# Mutations in an antibody Fv modelled against ribosomal protein bL12

The target was large ribosomal subunit protein bL12 from Parabacteroides distasonis.

Target sequence: MADLKAFAEQLVNLTVKEVSELATILKEEYGIEPAAAAVAVAGPAAGGAAAAAEEKTSFDVVLKAAGANKLAIVKLVKELTGLGLKEAKDMVDSAPSAIKEGIAKADAEAMKKQLEEAGAEVELK

Starting Fv, numbered sequentially along each chain: VH: QVQLVQSGAEVKKPGASVKVSCKASGYEFTFYYNNWVRQAPRQGLEWMGMILISPGSPRYAQKFKDRVTMTRDTSTSTVYMELSSLRSEDTAVYYCARFVDSVDGEASAYWGQGTLVTVSS VL: DIVMTQTPLSLSVTPGQPASISCRSSESLEDEFFEDELYWYLHKPGQPPQLLIYLGSKLASGVPDRFSGSGSGTDFTLKISRVEAEDVGVYYCMQTLSQPVTFGGGTKVEIK

Computed backbone of the complex, before any changes:
């Protein structure tokens, strides 16, 4: 139900990955077309949400600090970026550093969650 | 389910350029990266470089860095490798790949079918 | 660059018999988690490379358990307990400890 309240927030205006994946299915089966009309939320409501959403559709995942569990963060960064282990370590050692740039909000949030669960300090820009 | 489908074989003359495409499907394209590996006739596998799809940052093997350009188009989920100033020794099969993906404790690799580039005068 | 050296260069094996391939790296591939950044691939002509073993000894998805990997640090071994006709091809070790990613020179396995 409210599995993660963040998911409900994503549906408001910031849904990205799962809605994008399902958008094709929903269009084919239910005929939902939110993209162009979603800008319309900005019309009458001056769209607090729509206006804010229109500002940002992609995010950078910035590693601010690796925390106490640096080795786990290096391994995770290696997995997320496909770099060699040494290159991933250099990226972590150079924090603050962008692990990913210009990715969809849902993906950025998932990645931030992974890194924070491993003990890192992460910012989405 | 995951697929990497490459463009078809090419025949080029020395000094030309070639641009090989690799279209990805079945996964979240921007979440990942792609490697490029080639194999010349009777030779082993040779890593050429990789591109991190977001932000589109390539890293090149030193041998190729002056002649290779790796790019991507997120709207078509396609990565590209362009090799310039071709020589006969660039005749090879070129692969795009995601090396190991160990999600959920299982590991898989995903490779394109390969693109033969023949450089002959 | 990390140099990967495979031996032998070729093997000719009677079907059903074991085979063993060695890979040696110029520096240790062991990471801080005591896992080796070493992988084994089988490459058959006309097909893309197929992952067999990851992190030195772990079996990749869908790979028969007659394949196994062992070793650590700088010395690694791929074993095939019973070679079958479908196992013919060139085997490569690969490291991802540091870029550039490098491969061994390959070991060709044939049936005699």
């Amino acid at each position: 139900m409210a599995d993660l309240k963040a998911f409900a927030e994503q549906l408001v205006n910031l849904t990205v990955k799962e809605v994008s994946e399902l958008a094709t299915i929903l269009k084919e089966e239910y005929g939902i077309e939110p993209a162009a009309a979603a800008v319309a939320v900005a019309g009458p409501a001056a769209g607090g949400a729509a206006a804010a959403a229109e500002e940002k559709t992609s995010f950078d995942v910035v590693l601010k600090a690796a925390g106490a569990n640096k080795l786990a963060i290096v391994k995770l960064v290696k997995e997320l970026t496909g770099l060699g282990l040494k290159e991933a370590k250099d990226m972590v050692d150079s924090a603050p550093s962008a692990i990913k740039e210009g990715i969809a909000k849902a993906d950025a949030e998932a990645m931030k969650k992974q890194l924070e669960e491993a003990g890192a300090e992460v910012e989405l820009k | 389910q995951v697929q990497l489908v490459q463009s078809g074989a090419e025949v080029k003359k020395p000094g030309a350029s070639v641009k090989v495409s690799c279209k990805a499907s079945g996964y979240e394209f921007t979440f990942y990266y792609n490697n490029w590996v080639r194999q010349a006739p009777r030779q082993g596998l040779e890593w050429m470089g990789m591109i991190l799809i977001s932000p589109g940052s390539p890293r090149y093997a030193q041998k190729f860095k002056d002649r290779v350009t790796m790019t991507r188009d997120t709207s078509t989920s396609t990565v590209y490798m362009e090799l310039s100033s071709l020589r006969s020794e660039d005749t090879a099969v070129y692969y795009c790949a995601r090396f190991v993906d160990s999600v959920d404790g299982e590991a898989s690799a995903y490779w394109g079918q390969g693109t033969l580039v023949t450089v002959s005068s | 660059d990390i140099v990967m050296t495979q031996t032998p260069l070729s093997l000719s094996v009677t079907p059903g018999q074991p085979a063993s391939i060695s890979c040696r790296s110029s520096e240790s591939l062991e990471d801080e988690f005591f896992e080796d950044e070493l992988y084994w691939y089988l490459h058959k002509p006309g097909q893309p490379p197929q992952l067999l073993i990851y992190l030195g000894s772990k079996l990749a998805s869908g790979v028969p358990d007659r394949f196994s990997g062992s070793g650590s640090g700088t010395d690694f071994t791929l074993k095939i307990s019973r070679v079958e006709a479908e196992d013919v091809g060139v085997y490569y070790c690969m490291q991802t400890l540091s870029q550039p990613v490098t491969f061994g020179g390959g070991t060709k396995v044939e049936i005699k």

All structures and outcomes described here were predicted by computation, and none was measured.

## Heavy-chain loops and light-chain CDR-L3

Step 1 made heavy-chain Glu28Tyr/Phe31Tyr/Tyr32Gln in CDR-H1, and the predicted effect was neutral. Neither version could be placed reliably on the target, so contacts offered no explanation. The starting design remained the reference, the best design so far.

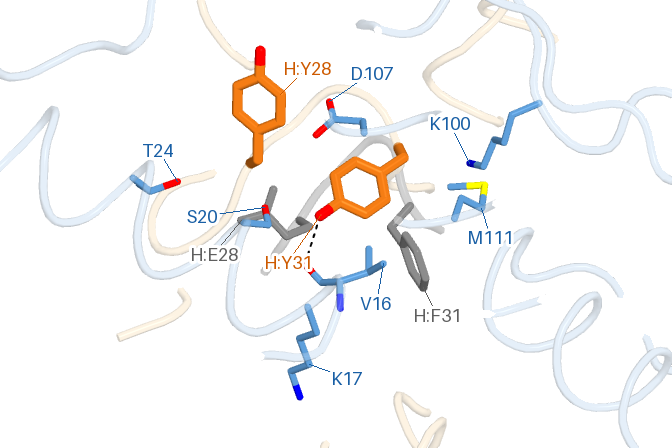
Heavy-chain Glu28Tyr/Phe31Tyr (old side chains gray, new orange) with target Val16, Ser20, Thr24 and Asp107 (blue). These views use one predicted model apiece and draw its polar contacts as dashes; only those that persist from model to model count as bonds in the text.

Step 2 paired heavy-chain Tyr33Trp with light-chain Val101Phe. The predicted effect was strongly positive, and both were carried forward. A defined pose emerged, with heavy-chain Trp33 against target Leu80, Thr81 and Gly82, where a helix runs into a loop, and Phe101 of CDR-L3 against target Gly84. Glycines leave backbone exposed, which plausibly suited broad aromatic rings, although neither mutation was tested alone.

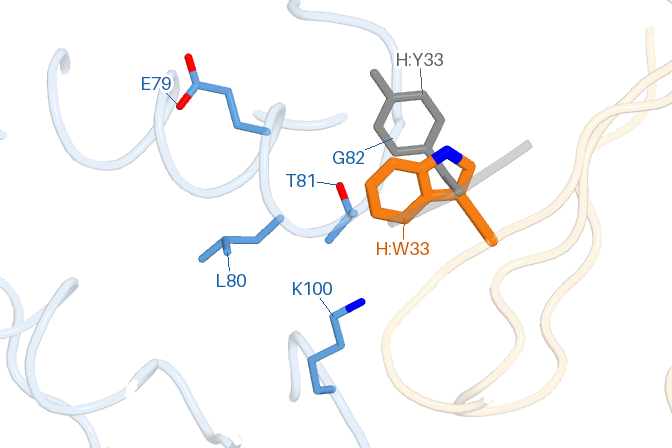
Heavy-chain Tyr33Trp with target Leu80, Thr81 and Gly82.

Heavy-chain Asp101Phe, in step 3, had a positive predicted effect and entered the reference. This CDR-H3 position exchanged a contact with target Lys17 for one with Gly82, while heavy-chain Val103 eased away from target Glu79. Further aromatic cover of the glycine-containing loop may explain the gain.

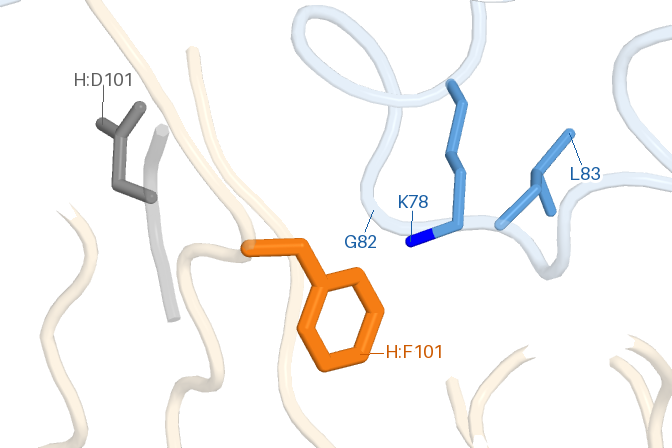
Heavy-chain Asp101Phe with target Lys78, Gly82 and Leu83, the old binder overlaid on the new pose.

Step 4 combined heavy-chain Glu28Thr/Pro55Ile with light-chain Leu97Tyr, for a strongly negative predicted effect, and was discarded. Heavy-chain Thr28 lost the glutamate's contacts with target Ser20 and Thr24, and position 55 in CDR-H2 moved from target Glu101 to Lys100 and Ile103. Light-chain Tyr97 kept the leucine's contacts. The pose shifted, parting heavy-chain Trp33 from target Leu80 and heavy-chain Met50 from target Leu83, losses that may have outweighed new contacts elsewhere.

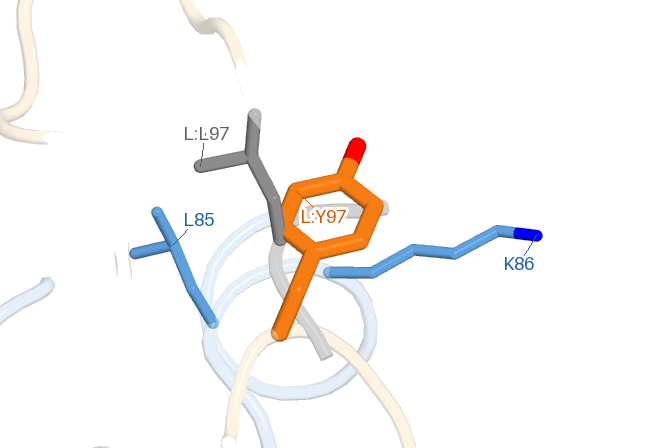
Light-chain Leu97Tyr with target Leu85 and Lys86.

For heavy-chain Tyr27Asp, step 5, the predicted effect was probably negative, and the reference stood. The tyrosine's backbone had hydrogen-bonded to target Thr24, whereas the aspartate only grazed target Ala40. Light-chain Asp31 and Glu37 also lost their salt bridges to target Lys75, suggesting a cost beyond CDR-H1.

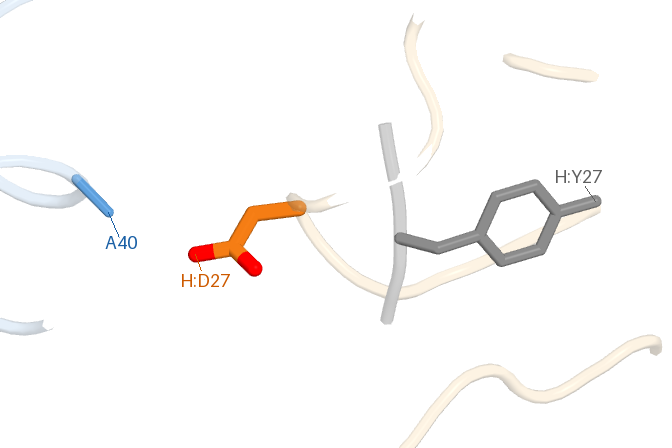
Heavy-chain Tyr27Asp with target Ala40, the old binder overlaid on the new pose.

Step 6, heavy-chain Ser108Trp in CDR-H3, had a negative predicted effect and was dropped. Neither residue contacted the target steadily, so the cause was presumably indirect. Heavy-chain Tyr27 and Tyr32 gained contacts, but heavy-chain Phe31 left target Asp107 and light-chain Leu97 lost its packing against target Lys86.

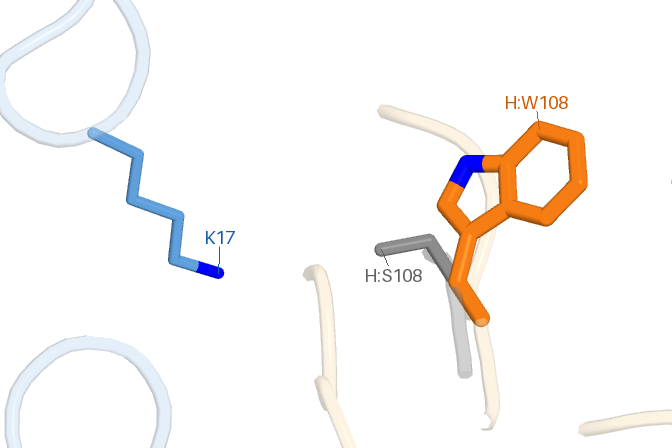
Heavy-chain Ser108Trp with target Lys17.

## CDR-H2, CDR-L1 and accompanying loops

Step 7 introduced heavy-chain Tyr27Leu/Pro55Asn and light-chain Ser98Tyr. The predicted effect was strongly negative, and none was kept. The original residues had contacted target Thr24, Glu101 and Lys86, respectively. The variant had no reliable pose, and the damage could not be assigned to any one mutation.

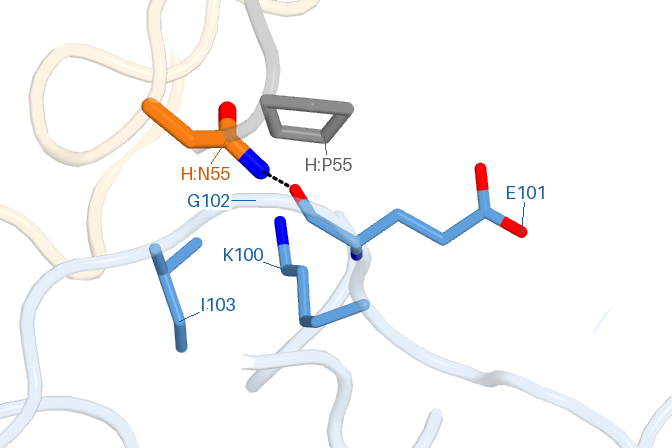
Heavy-chain Pro55Asn with target Lys100, Glu101, Gly102 and Ile103.

In step 8, heavy-chain Ser102Gln with light-chain Phe33Trp gave a negative predicted effect, leaving the reference unchanged. Heavy-chain position 102 stayed marginal to the interface. In CDR-L1, the tryptophan retained target Leu71 and Lys75 but traded Ala72 for Val74 and Leu85. The pose shifted and heavy-chain Trp33 lost target Leu80, perhaps because the larger light-chain ring fitted poorly against the helix.

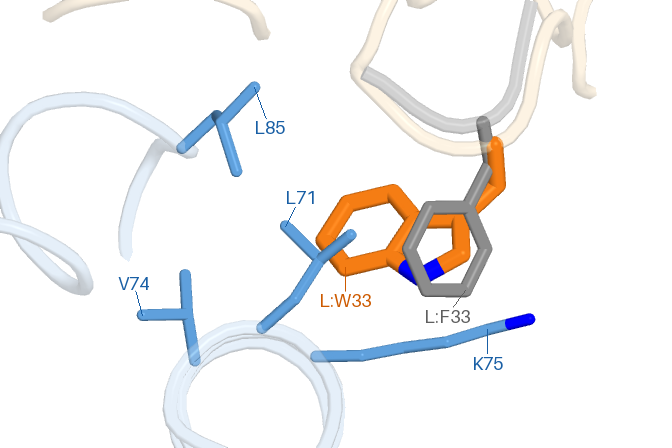
Light-chain Phe33Trp with target Leu71, Val74, Lys75 and Leu85, the old binder overlaid on the new pose.

Heavy-chain Tyr32Ile/Ser54Arg followed in step 9, with a strongly negative predicted effect, and was set aside. Tyr32 had rested against target Lys17, and Ser54 had brushed target Glu101 and Gly102. Afterwards no dependable pose remained. Arginine may have been too long for the serine's site, but the mutations were not separated.

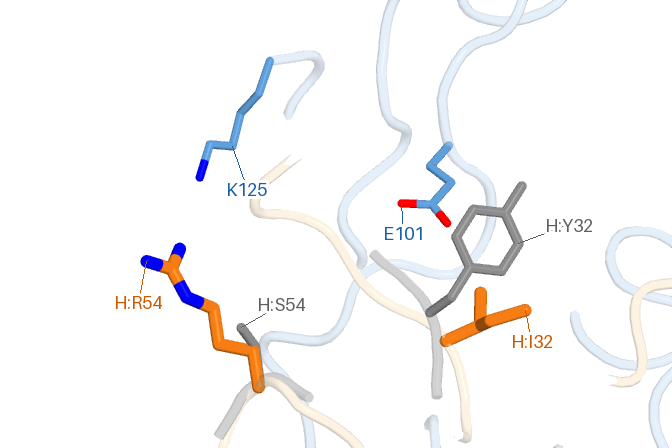
Heavy-chain Tyr32Ile/Ser54Arg with target Glu101 and Lys125, the old binder overlaid on the new pose.

Step 10 joined heavy-chain Val100Asn/Val103Asp to light-chain Phe33Leu. The predicted effect was positive, making this the reference. Both CDR-H3 valines had made only glancing contact. Asn100 made no steady contact, while Asp103 formed a backbone hydrogen bond to target Glu79 despite their like charges. Light-chain Leu33 kept target Leu71 and Lys75 and released Ala72. The new bond, a more polar CDR-H3 or the smaller leucine could each have helped.

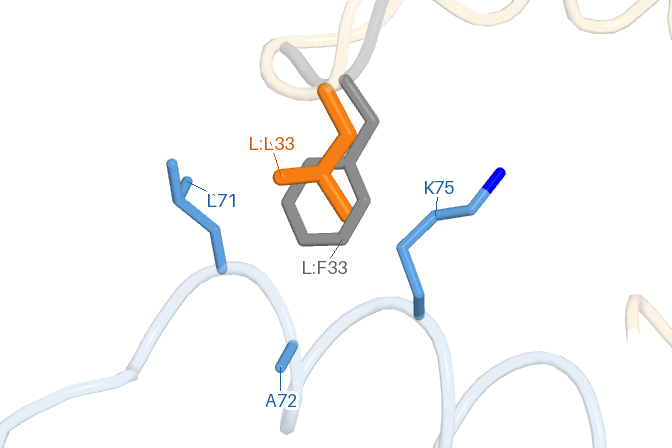
Light-chain Phe33Leu with target Leu71, Ala72 and Lys75.

## Around target Gly82 to Glu87

The predicted effect of heavy-chain Tyr27Glu/Trp33Gln/Met50Phe, step 11, was negative, and the reference was retained. Gln33 only skimmed target Thr81 and Gly82, which the tryptophan had covered along with Leu80. Phe50 preserved the methionine's contacts with target Gly82 and Leu83. Heavy-chain position 27, previously in faint contact with target Thr24, now put an acid near target Glu28 and Glu29. Lost packing and charge repulsion were both plausible causes.

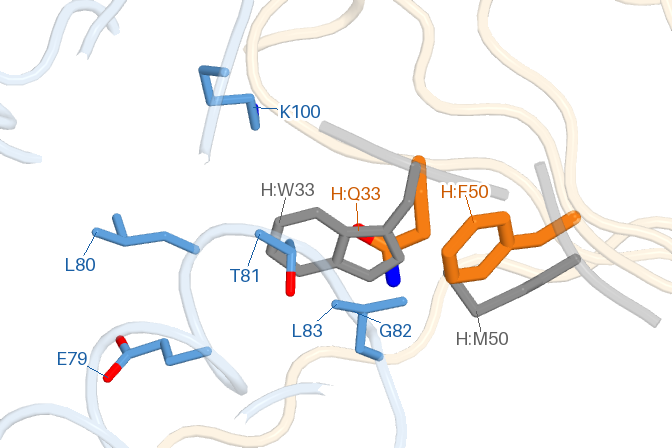
Heavy-chain Trp33Gln/Met50Phe with target Leu80, Thr81, Gly82 and Leu83.

Step 12 made light-chain Gln99Leu in CDR-L3, which had a slightly positive predicted effect and was carried forward. Both residues lay against target Glu87 and hydrogen-bonded to it through their backbone. Heavy-chain Glu106 gained packing against target Lys17, and heavy-chain Met50 lost target Gly82. These contacts did not clearly explain the gain.

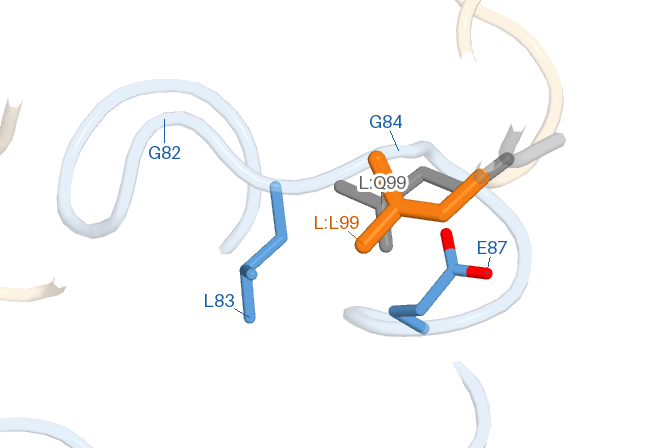
Light-chain Gln99Leu with target Leu83, Gly84 and Glu87.

With light-chain Asp31Ile/Thr96Asp/Leu97Tyr in step 13, the predicted effect was negative, and the set was dropped. Ile31 gave up the aspartate's salt bridge to target Lys75, although Asp96 gained one to target Lys78. The pose shifted, and CDR-H1 lost contacts with target Val16 and Thr24, which may have contributed.

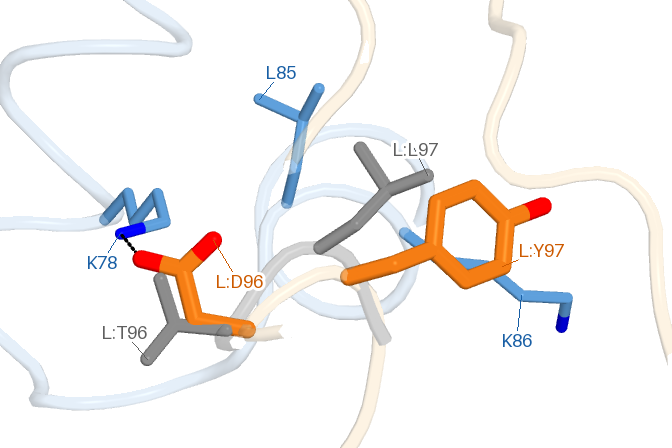
Light-chain Thr96Asp/Leu97Tyr with target Lys78, Leu85 and Lys86.

Step 14 tested light-chain Leu97Tyr alone. The predicted effect was neutral, so the leucine stayed. The tyrosine lost packing against target Lys86 but kept the backbone-to-backbone hydrogen bonds with Leu85 and Lys86. Target Lys75 lost its salt bridge to light-chain Asp31 and gained one to heavy-chain Asp103. This tolerance suggested that the accompanying mutations drove the losses in steps 4 and 13.

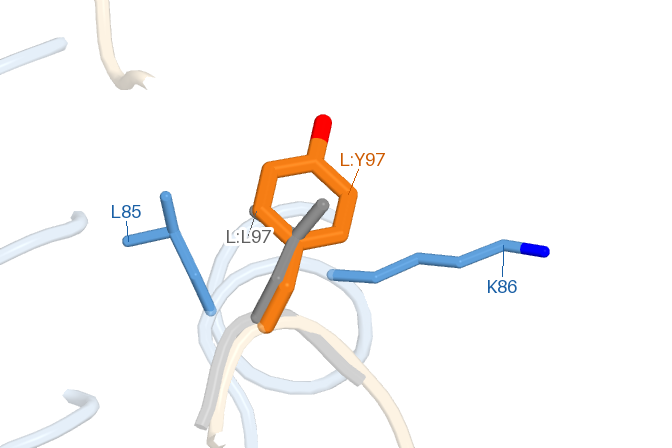
Light-chain Leu97Tyr with target Leu85 and Lys86.

## The whole interface

The best design came from step 12 and was predicted to be far better than the start. It carried heavy-chain Tyr33Trp/Val100Asn/Asp101Phe/Val103Asp and light-chain Phe33Leu/Gln99Leu/Val101Phe.

Final sequence: VH: QVQLVQSGAEVKKPGASVKVSCKASGYEFTFYWNNWVRQAPRQGLEWMGMILISPGSPRYAQKFKDRVTMTRDTSTSTVYMELSSLRSEDTAVYYCARFNFSDDGEASAYWGQGTLVTVSS VL: DIVMTQTPLSLSVTPGQPASISCRSSESLEDELFEDELYWYLHKPGQPPQLLIYLGSKLASGVPDRFSGSGSGTDFTLKISRVEAEDVGVYYCMQTLSLPFTFGGGTKVEIK

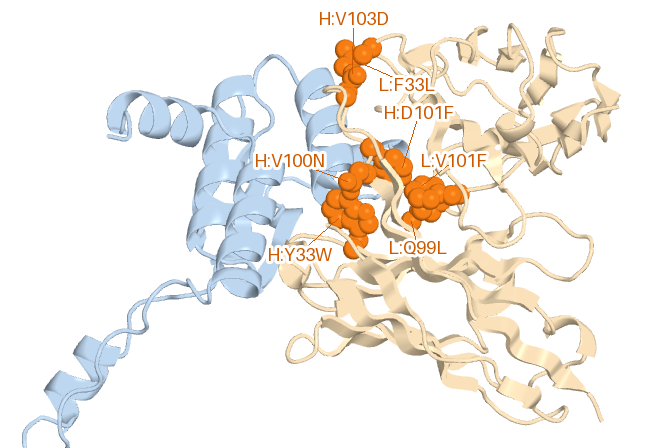
The final complex, with the target pale blue, the binder pale orange and side chains that differ from the start as orange spheres.

The predictions favored aromatic cover of target Leu80 to Gly84, supplied by heavy-chain Trp33 and Phe101 and light-chain Phe101. Of these, only heavy-chain Phe101 was tested alone. CDR-L3 held target Leu85 to Glu87 largely through backbone hydrogen bonds, accepting leucine or tyrosine at light-chain 97 and slightly preferring leucine to glutamine at 99. The target helix bearing Lys75 and Lys78 was matched by acidic light-chain Asp31, Glu35 and Glu37, beside a medium-sized hydrophobic residue at light-chain 33.

The predictions also favored keeping heavy-chain Tyr27 near target Thr24, and compact heavy-chain Ser54 and Pro55 beside target Glu101, though mostly on evidence from combined mutations. They disfavored tryptophan at heavy-chain 108 and, less certainly, acids at heavy-chain 27, glutamine at heavy-chain 33 and tryptophan at light-chain 33. Combinations that shifted the established pose fared worse even when they added contacts.